# Antibody mutations against a Sulfobacillus DUF6504 protein

The target is a DUF6504 domain-containing protein from Sulfobacillus. The site lies mostly on beta strands, where lysines and arginines sit beside hydrophobic side chains, with acidic residues in adjoining loops.

Target sequence: MDFYSELEDQSKSLVKVELKDRVPYRFWWHGQFHKIIRIIDYWRDVSEWWRGEPELWFWRVLTENQGVYELVCYPQSNQWWIYRVYD

Starting antibody Fv: VH: QVQLVQSGAEVKKPGASVKVSCKASGYTFTVYDMHWVRQAPGQGLEWMGYIDPKDGGTKYNEKFKGKATMTSDTSASTAYMELSSLRSDDTAVYYCARDRLLIGGFDYWGQGTTVTVSS VL: DIVMTQSPSTLSASVGDRVTITCKASQSIGKLLAWYQQKPGKAPKLLISDATKLQSGVPSRFSGSGSGTEFTLTISSLQPDDFATYFCQQGYSSLFTFGQGTKLEIK

Here is the predicted structure of the unmutated complex.
């Protein structure tokens, strides 16, 4: 199972993400806003053999109500979705 | 050079209110949450709440709901905290502190405002 | 609520000593832990974020370690400027709770 296949399985709904100084600070998901209070980590997919395919940028974030999420975007199109939800 | 400059010391009687200001400079005020922290004489640090100056959203420590009201004026790059119905145990130093999501801590603090509540 | 418990409450040490201050969280906070230094009459100063990340301008004799529920701040060789009170703070919940503080005194 390649990386893009996993994303397609989870791509039912795009997520509206609001930014402050190019950093995500809240997102709308399942009918409510989730304020981000910490960026736990961020990374990008740098696989060389994906040459010619867009890079994806990942943000692991902590929300005000102690939720942990991984947000992912295509940086050139500014499209975002949830890659992972931690319980 | 980031600076947070707070209003001067206040002496109040029980039952009064006080509004402490925190003027920010050296950065874009709306990008960072502003927190308030109190320190009673000889005691530790106690988190009171924050305001997001971008949208005015607040979060309070339950202990201070109804006691503290946090606001901001983005045109003046200034955060405010009002304490109501003051009691002698509200005597403390009150700090504002800037929070940046990426660094995971309060990187700049105001100098503190001493509020003394006495009969 | 997440309770942050520091030990010891007071520590006496001499210049040149290696000291360790411990902070325990009542539940796992991952690495979302900050350390602050406070001198009398002054605002706290951020030393370490995310349990281990030394802030710019902080001397390299300061280091942090830990994850989950137990964290340490270590000063490898005490200097006169290091006598102060130290606080840990959790960043996992929106309550941003501080530990009660550890006062580091000259012996």
């Amino acid at each position: 199972m390649d990386f893009y296949s996993e994303l397609e399985d989870q791509s039912k709904s795009l997520v509206k993400v609001e930014l402050k100084d190019r950093v995500p600070y809240r997102f709308w998901w399942h009918g409510q806003f989730h304020k981000i209070i910490r960026i736990i980590d961020y990374w990008r997919d740098v696989s060389e053999w994906w040459r010619g395919e867009p890079e994806l940028w990942f943000w692991r974030v902590l929300t005000e109500n102690q939720g942990v999420y991984e947000l992912v975007c295509y940086p050139q199109s500014n499209q975002w979705w949830i890659y992972r939800v931690y319980d | 050079q980031v600076q947070l400059v707070q209003s001067g010391a206040e002496v109040k009687k029980p039952g009064a209110s006080v509004k402490v200001s925190c003027k920010a400079s050296g950065y874009t005020f709306t990008v960072y949450d502003m927190h308030w922290v109190r320190q009673a004489p000889g005691q530790g640090l106690e988190w009171m709440g924050y305001i997001d100056p971008k949208d005015g959203g607040t979060k309070y420590n339950e202990k201070f709901k109804g006691k503290a009201t946090m606001t901001s004026d983005t045109s003046a790059s200034t955060a405010y905290m009002e304490l109501s119905s003051l009691r002698s145990d509200d005597t403390a130093v009150y700090y504002c502190a800037r929070d940046r999501l990426l660094i995971g801590g309060f990187d700049y603090w105001g100098q503190g405002t001493t509020v003394t509540v006495s009969s | 609520d997440i309770v942050m418990t520091q030990s010891p409450s007071t520590l006496s040490a001499s210049v040149g000593d290696r000291v360790t201050i411990t902070c325990k969280a009542s539940q796992s906070i991952g690495k979302l832990l900050a350390w602050y230094q406070q001198k009398p009459g002054k605002a706290p100063k951020l030393l370490i974020s995310d349990a281990t990340k030394l802030q710019s301008g902080v001397p390299s004799r300061f280091s942090g370690s830990g994850s989950g529920t137990e964290f340490t701040l270590t000063i490898s060789s005490l200097q006169p400027d290091d006598f102060a009170t130290y606080f840990c703070q959790q960043g996992y919940s929106s309550l941003f709770t501080f530990g009660q503080g550890t006062k580091l005194e000259i012996k």

Numbering is sequential along each chain, not by an antibody scheme. All structures and outcomes here are predictions, with no affinity measurements behind them. Each mutant is built on and compared with the parent, the best design so far.

## Heavy-chain D52G + light-chain Y92H

This pair is expected to hurt binding greatly. In the parent, heavy-chain D52 in CDR-H2 forms salt bridges with target K20 and K35, while light-chain Y92 in CDR-L3 rests against target L62 and Q66. The mutant cannot be placed reliably on the target. Losing the carboxylate is a plausible cause, but histidine may share the blame.

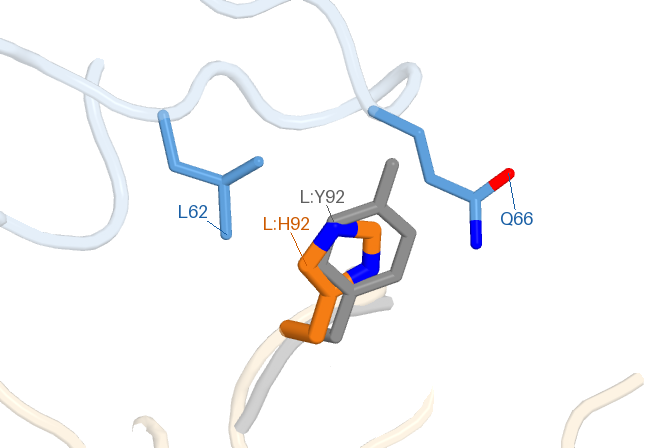
Light-chain Y92H overlaid on the parent's pose, with the old side chain gray, the new one orange, and target L62 and Q66 blue. These views use one predicted model apiece and draw its polar contacts as dashes; the text goes by what most predictions agree on, which may be fewer bonds.

## Light-chain L32Q

Glutamine here is expected to hurt badly. The parent's CDR-L1 leucine only grazes target L62, yet the mutant has no dependable binding geometry. So slight a contact does not explain the loss; the leucine may help support the surrounding loops.

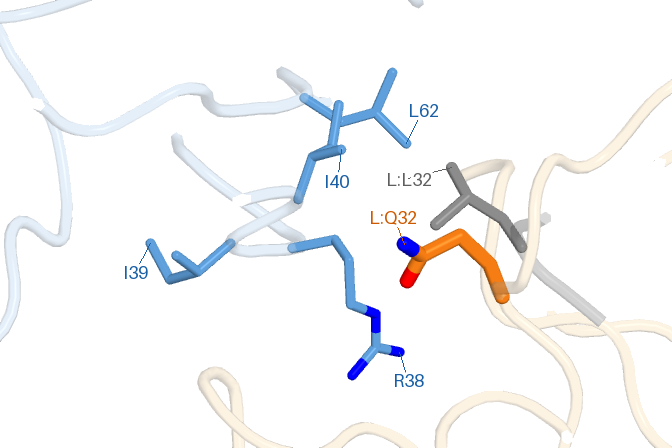
Light-chain L32Q with target R38, I39, I40 and L62.

## Heavy-chain K54A + light-chain F96L

Predicted binding is about the same, and the parent stays. Heavy-chain K54 in CDR-H2 lies against target K20 and Y25, whereas alanine hardly reaches K20. In CDR-L3, leucine loses the steady contact of light-chain F96 with target I37.

Elsewhere, heavy-chain D52 and D55 gain hydrogen bonds to target Y25, and light-chain S94 gains one to target Q66. These may offset the losses, which include the salt bridge from heavy-chain D33 to target K20.

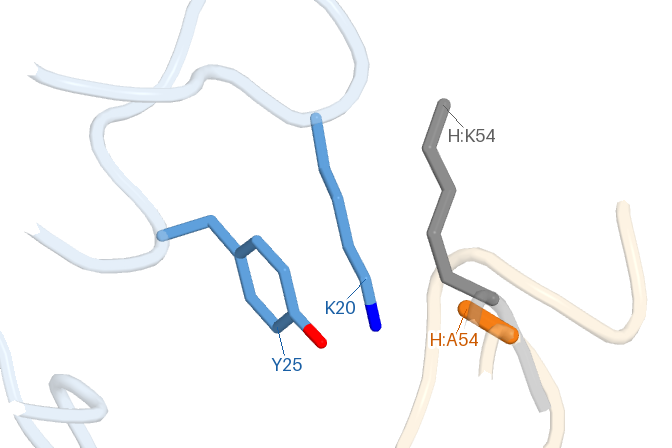
Heavy-chain K54A with target K20 and Y25.

## Heavy-chain Y50M + light-chain S93R

Together these are expected to hurt severely. Heavy-chain Y50 in CDR-H2 leans on target K35 and hydrogen-bonds to target E64; light-chain S93 in CDR-L3 touches target Q66. No trustworthy complex emerges for the mutant. Methionine lacks the hydroxyl, and arginine adds bulk and positive charge, so either could be responsible.

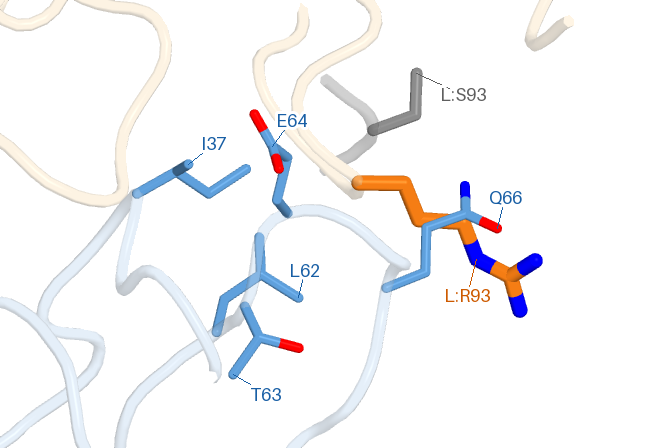
Light-chain S93R overlaid on the parent's pose, with target L62, E64 and Q66.

## Heavy-chain L101F + light-chain L32M

This mutant is expected to hurt binding greatly, and its placement is uncertain. In the parent, heavy-chain L101 in CDR-H3 meets target I37 and makes a backbone-to-backbone hydrogen bond with target I39. A rigid ring might disturb that close approach, although replacing light-chain L32 near target L62 could also matter.

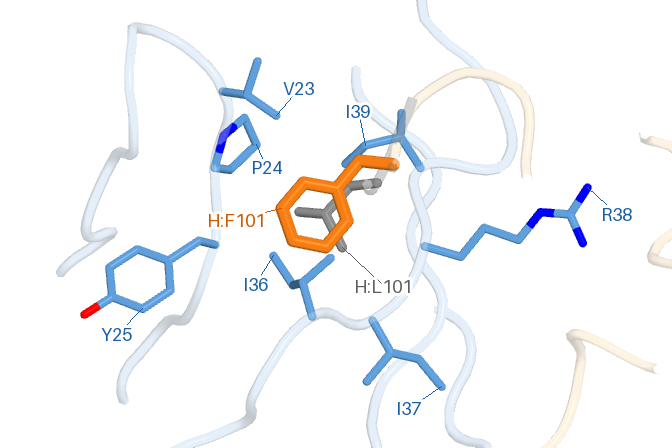
Heavy-chain L101F with target V23, Y25, I37 and I39.

## Light-chain L32D

Aspartate is expected to hurt a great deal. It replaces the leucine that brushes target L62, and its own contacts cannot be assigned with confidence. Since glutamine also fares poorly, as does methionine in a pair, this position may need leucine's hydrophobicity and perhaps its shape.

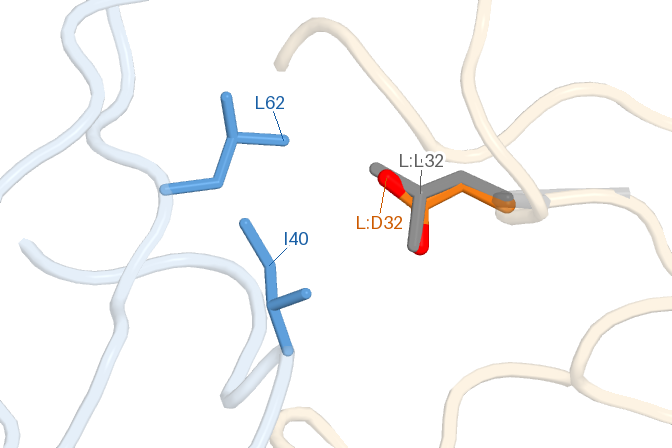
Light-chain L32D overlaid on the parent's pose, with target I40 and L62.

## Heavy-chain L101W + light-chain Y92L

The combination is expected to hurt. Tryptophan enlarges the CDR-H3 residue beside target I37 and I39, while leucine removes the CDR-L3 ring that meets target L62 and Q66. Crowding at heavy-chain 101 would fit both aromatic replacements, but neither is tested alone and neither mutant yields a reliable structure.

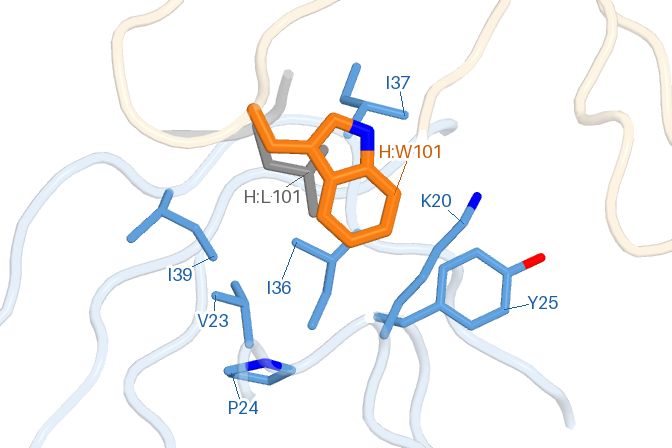
Heavy-chain L101W with target V23, Y25, I37 and I39.

## Heavy-chain Y50N

On its own, this mutation is expected to hurt severely. The Fv no longer settles convincingly on the target. Asparagine is probably too short to both cover target K35 and reach target E64 as tyrosine does. Being able to hydrogen-bond is of little use without the right reach.

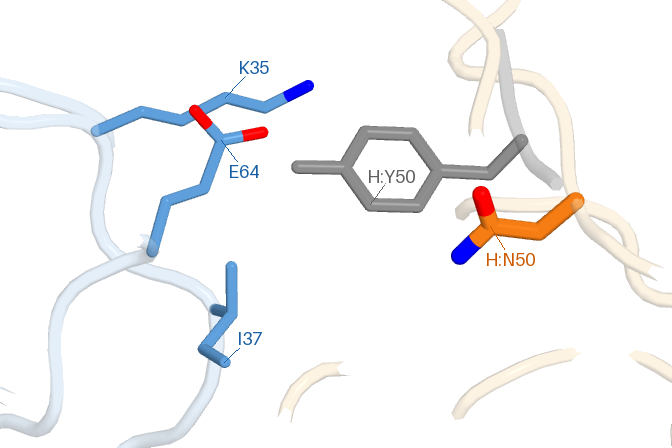
Heavy-chain Y50N with target K35, I37 and E64.

## Heavy-chain V31D + light-chain G91N

This pair is expected to help, and the mutant becomes the parent. In CDR-L3, light-chain G91 scarcely meets target R38 and L62, whereas asparagine lies against R38 and hydrogen-bonds to it. In CDR-H1, heavy-chain V31 contacts target D21 and bonds through its backbone to target K20; aspartate gives up these interactions and brings a like charge near D21. The new bond to R38 may outweigh that repulsion, but the two mutations are not tested separately.

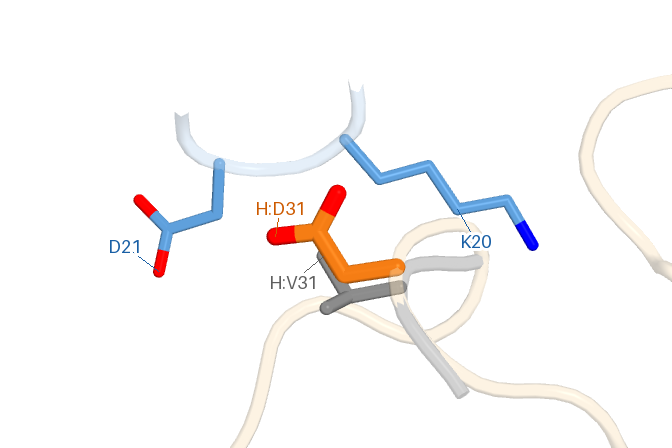
Heavy-chain V31D with target K20 and D21.

## Heavy-chain Y32R + light-chain Y92D

These mutations are expected to hurt greatly. Heavy-chain 32 in CDR-H1 only skims target K20 before and after. Light-chain 92 stays marginally in touch with target L62 and Q66 but no longer reaches I37. Light-chain N91 loses its packing against target R38, while the backbone of heavy-chain I103 gains a bond to it. Such small shifts explain little; positive charge near K20 or a carboxylate near L62 may be the cost.

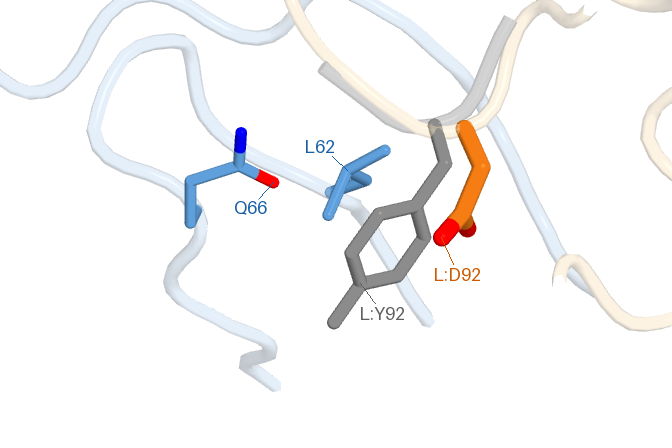
Light-chain Y92D with target L62 and Q66.

## Heavy-chain Y50H + light-chain F96D

The pair is expected to hurt badly, leaving no credible bound arrangement. Histidine may fail to span target K35 and E64 as heavy-chain Y50 does, in line with the other replacements there. Aspartate also puts a charge where light-chain F96 meets the hydrophobic target I37.

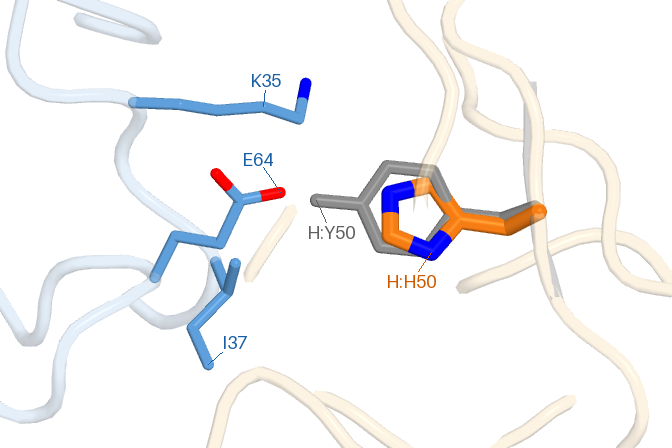
Heavy-chain Y50H overlaid on the parent's pose, with target K35, I37 and E64.

## Heavy-chain D31H

Histidine here is expected to hurt. It removes the like-charge pairing with target D21 and packs against that residue, and heavy-chain L101 gains a backbone bond to target R38. However, light-chain N91 loses its hold on R38, and light-chain F96 leaves target I37. A local gain may thus be paid for across the interface.

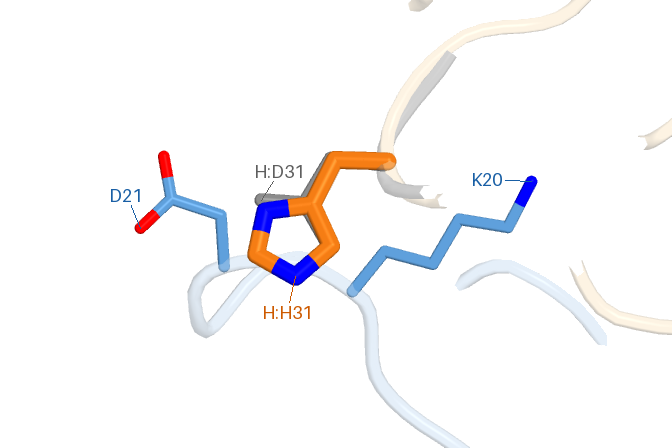
Heavy-chain D31H with target K20 and D21.

## Heavy-chain R100N

This mutation is expected to help greatly, and it is carried into the new parent. In CDR-H3, arginine and asparagine alike make only glancing contact with target R38. Removing a positive charge near a basic surface plausibly eases repulsion.

The contact changes occur elsewhere. Heavy-chain D31 now meets target K20, heavy-chain K54 bonds to the backbone of target L19, and heavy-chain L101 reaches target V23. Light-chain S94 loses its bond to the backbone of target E64.

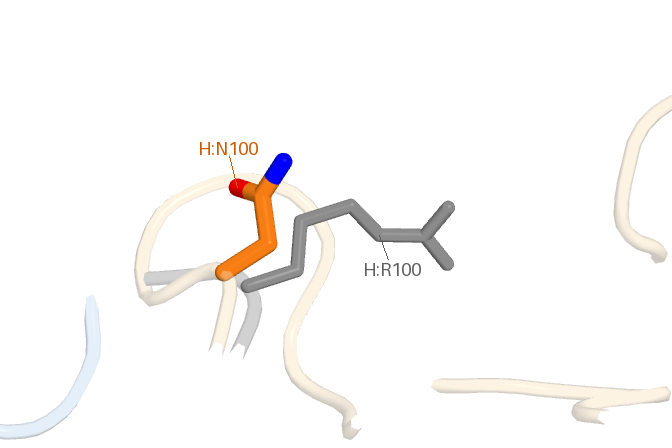
Heavy-chain R100N, with no target residue close enough to draw.

## Light-chain N91Q

Little change in binding is expected, so the parent keeps asparagine. Glutamine preserves both the hydrogen bond and the packing with target R38, suggesting that either length of amide serves.

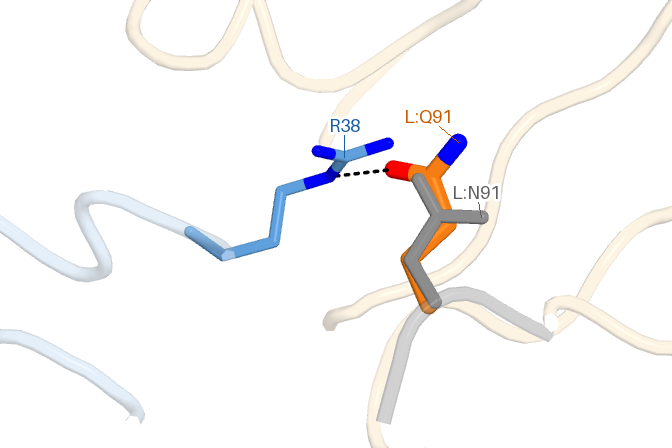
Light-chain N91Q with target R38.

## Light-chain S94F

This CDR-L3 mutation is expected to be neutral and is not kept. Both side chains contact target I37 and E64. Heavy-chain K59 gains a salt bridge to E64, and heavy-chain L101 trades target V23 for I36 and I37. Heavy-chain contacts with target Y25 and Y42 are lost, so gains and losses may cancel.

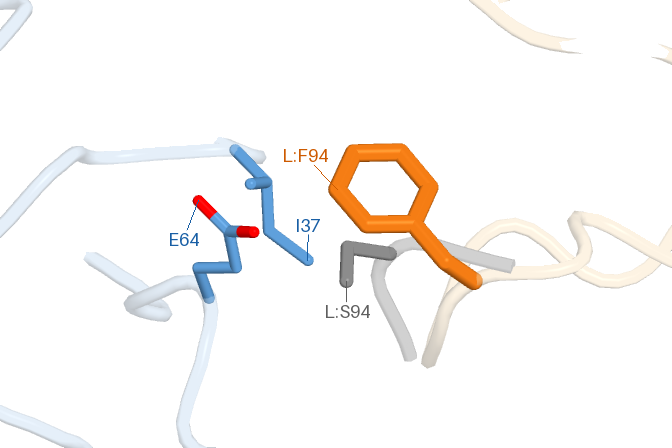
Light-chain S94F with target I37 and E64.

## Heavy-chain T30I

Isoleucine leaves predicted binding about level, and the parent stands. Either side chain at this CDR-H1 position sits at the fringe of target K20, so the added hydrophobic surface seems to find nothing to cover.

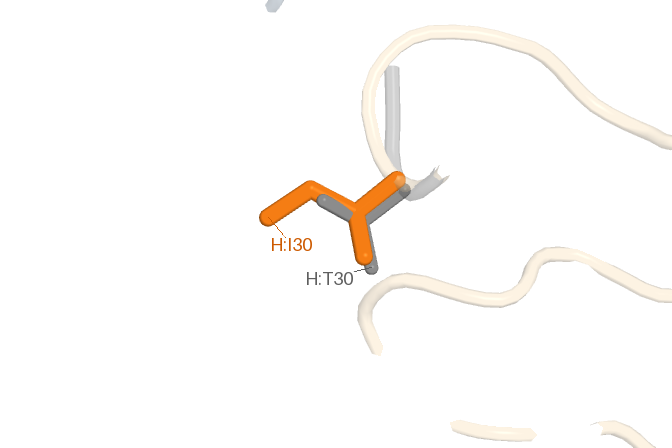
Heavy-chain T30I, with no target residue near enough to show.

## Heavy-chain K59P + light-chain F96R

Together these are expected to hurt. Heavy-chain 59 in CDR-H2 remains just within reach of target E64. Light-chain F96 lies against target I37 and R38, but arginine only brushes I37. Heavy-chain D99 also loses its salt bridge to R38, and CDR-H3 packing rearranges. Repulsion between the new arginine and R38 is a reasonable inference, though proline could also distort the backbone.

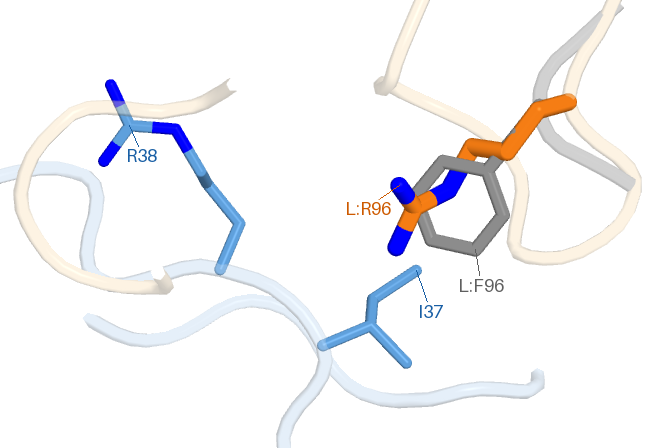
Light-chain F96R with target I37 and R38.

## Heavy-chain T30S

Serine is expected to make no real difference and is not adopted. Like threonine, it hardly engages target K20. Heavy-chain K54 loses its bond to the backbone of target L19, which suggests that this bond contributes little.

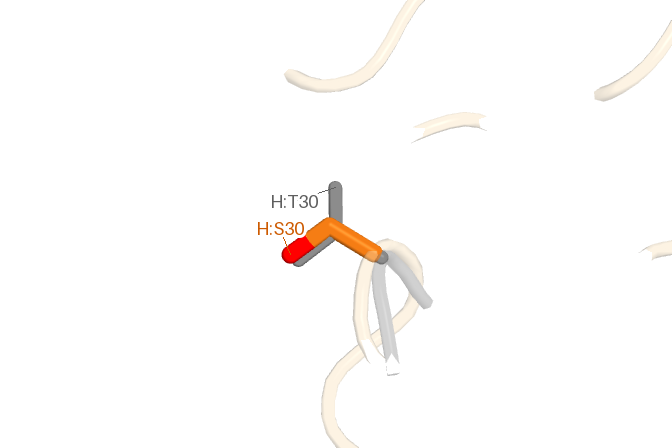
Heavy-chain T30S, with no target residue within drawing range.

## Heavy-chain V31D + heavy-chain R100N + light-chain G91N

The best design overall carries these three mutations. It is predicted to bind far better than the start, with moderate confidence in the modelled interface.

Final sequence: VH: QVQLVQSGAEVKKPGASVKVSCKASGYTFTDYDMHWVRQAPGQGLEWMGYIDPKDGGTKYNEKFKGKATMTSDTSASTAYMELSSLRSDDTAVYYCARDNLLIGGFDYWGQGTTVTVSS VL: DIVMTQSPSTLSASVGDRVTITCKASQSIGKLLAWYQQKPGKAPKLLISDATKLQSGVPSRFSGSGSGTEFTLTISSLQPDDFATYFCQQNYSSLFTFGQGTKLEIK

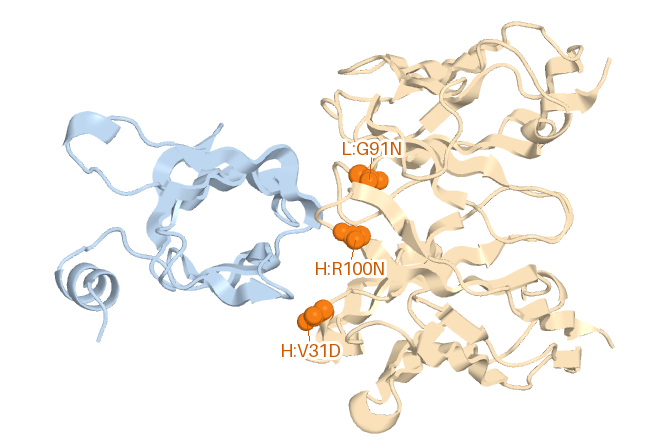
The whole final complex, with the target pale blue, the binder pale orange, and side chains that differ from the start as orange spheres.

## What this target wants from a binder

The predictions favor acidic and amide partners for the target's basic residues. Heavy-chain D33 and D52 pair with target K20 and K35, and heavy-chain D55 with target R26. Target R38 takes heavy-chain D99 and an asparagine or glutamine at light-chain 91. At heavy-chain 100, neutral asparagine is much preferred to arginine.

They also favor tyrosine at heavy-chain 50, spanning target K35 and E64, and hydrophobic cover for the strands. Heavy-chain L101 and L102 gather around target I39, with L101 adding a backbone hydrogen bond. Light-chain F96 covers target I37 and R38, and light-chain Y92 meets target L62 and Q66. Light-chain 32 is best left as leucine despite its slight contact, whereas heavy-chain 30 and light-chain 94 tolerate the changes tried.

The clearest things to avoid are polar residues at light-chain 32, loss of heavy-chain Y50, and positive charge near target R38. Aromatic residues at heavy-chain 101 and replacements of heavy-chain D52 or light-chain Y92 also look unfavorable, though that evidence comes only from paired mutations.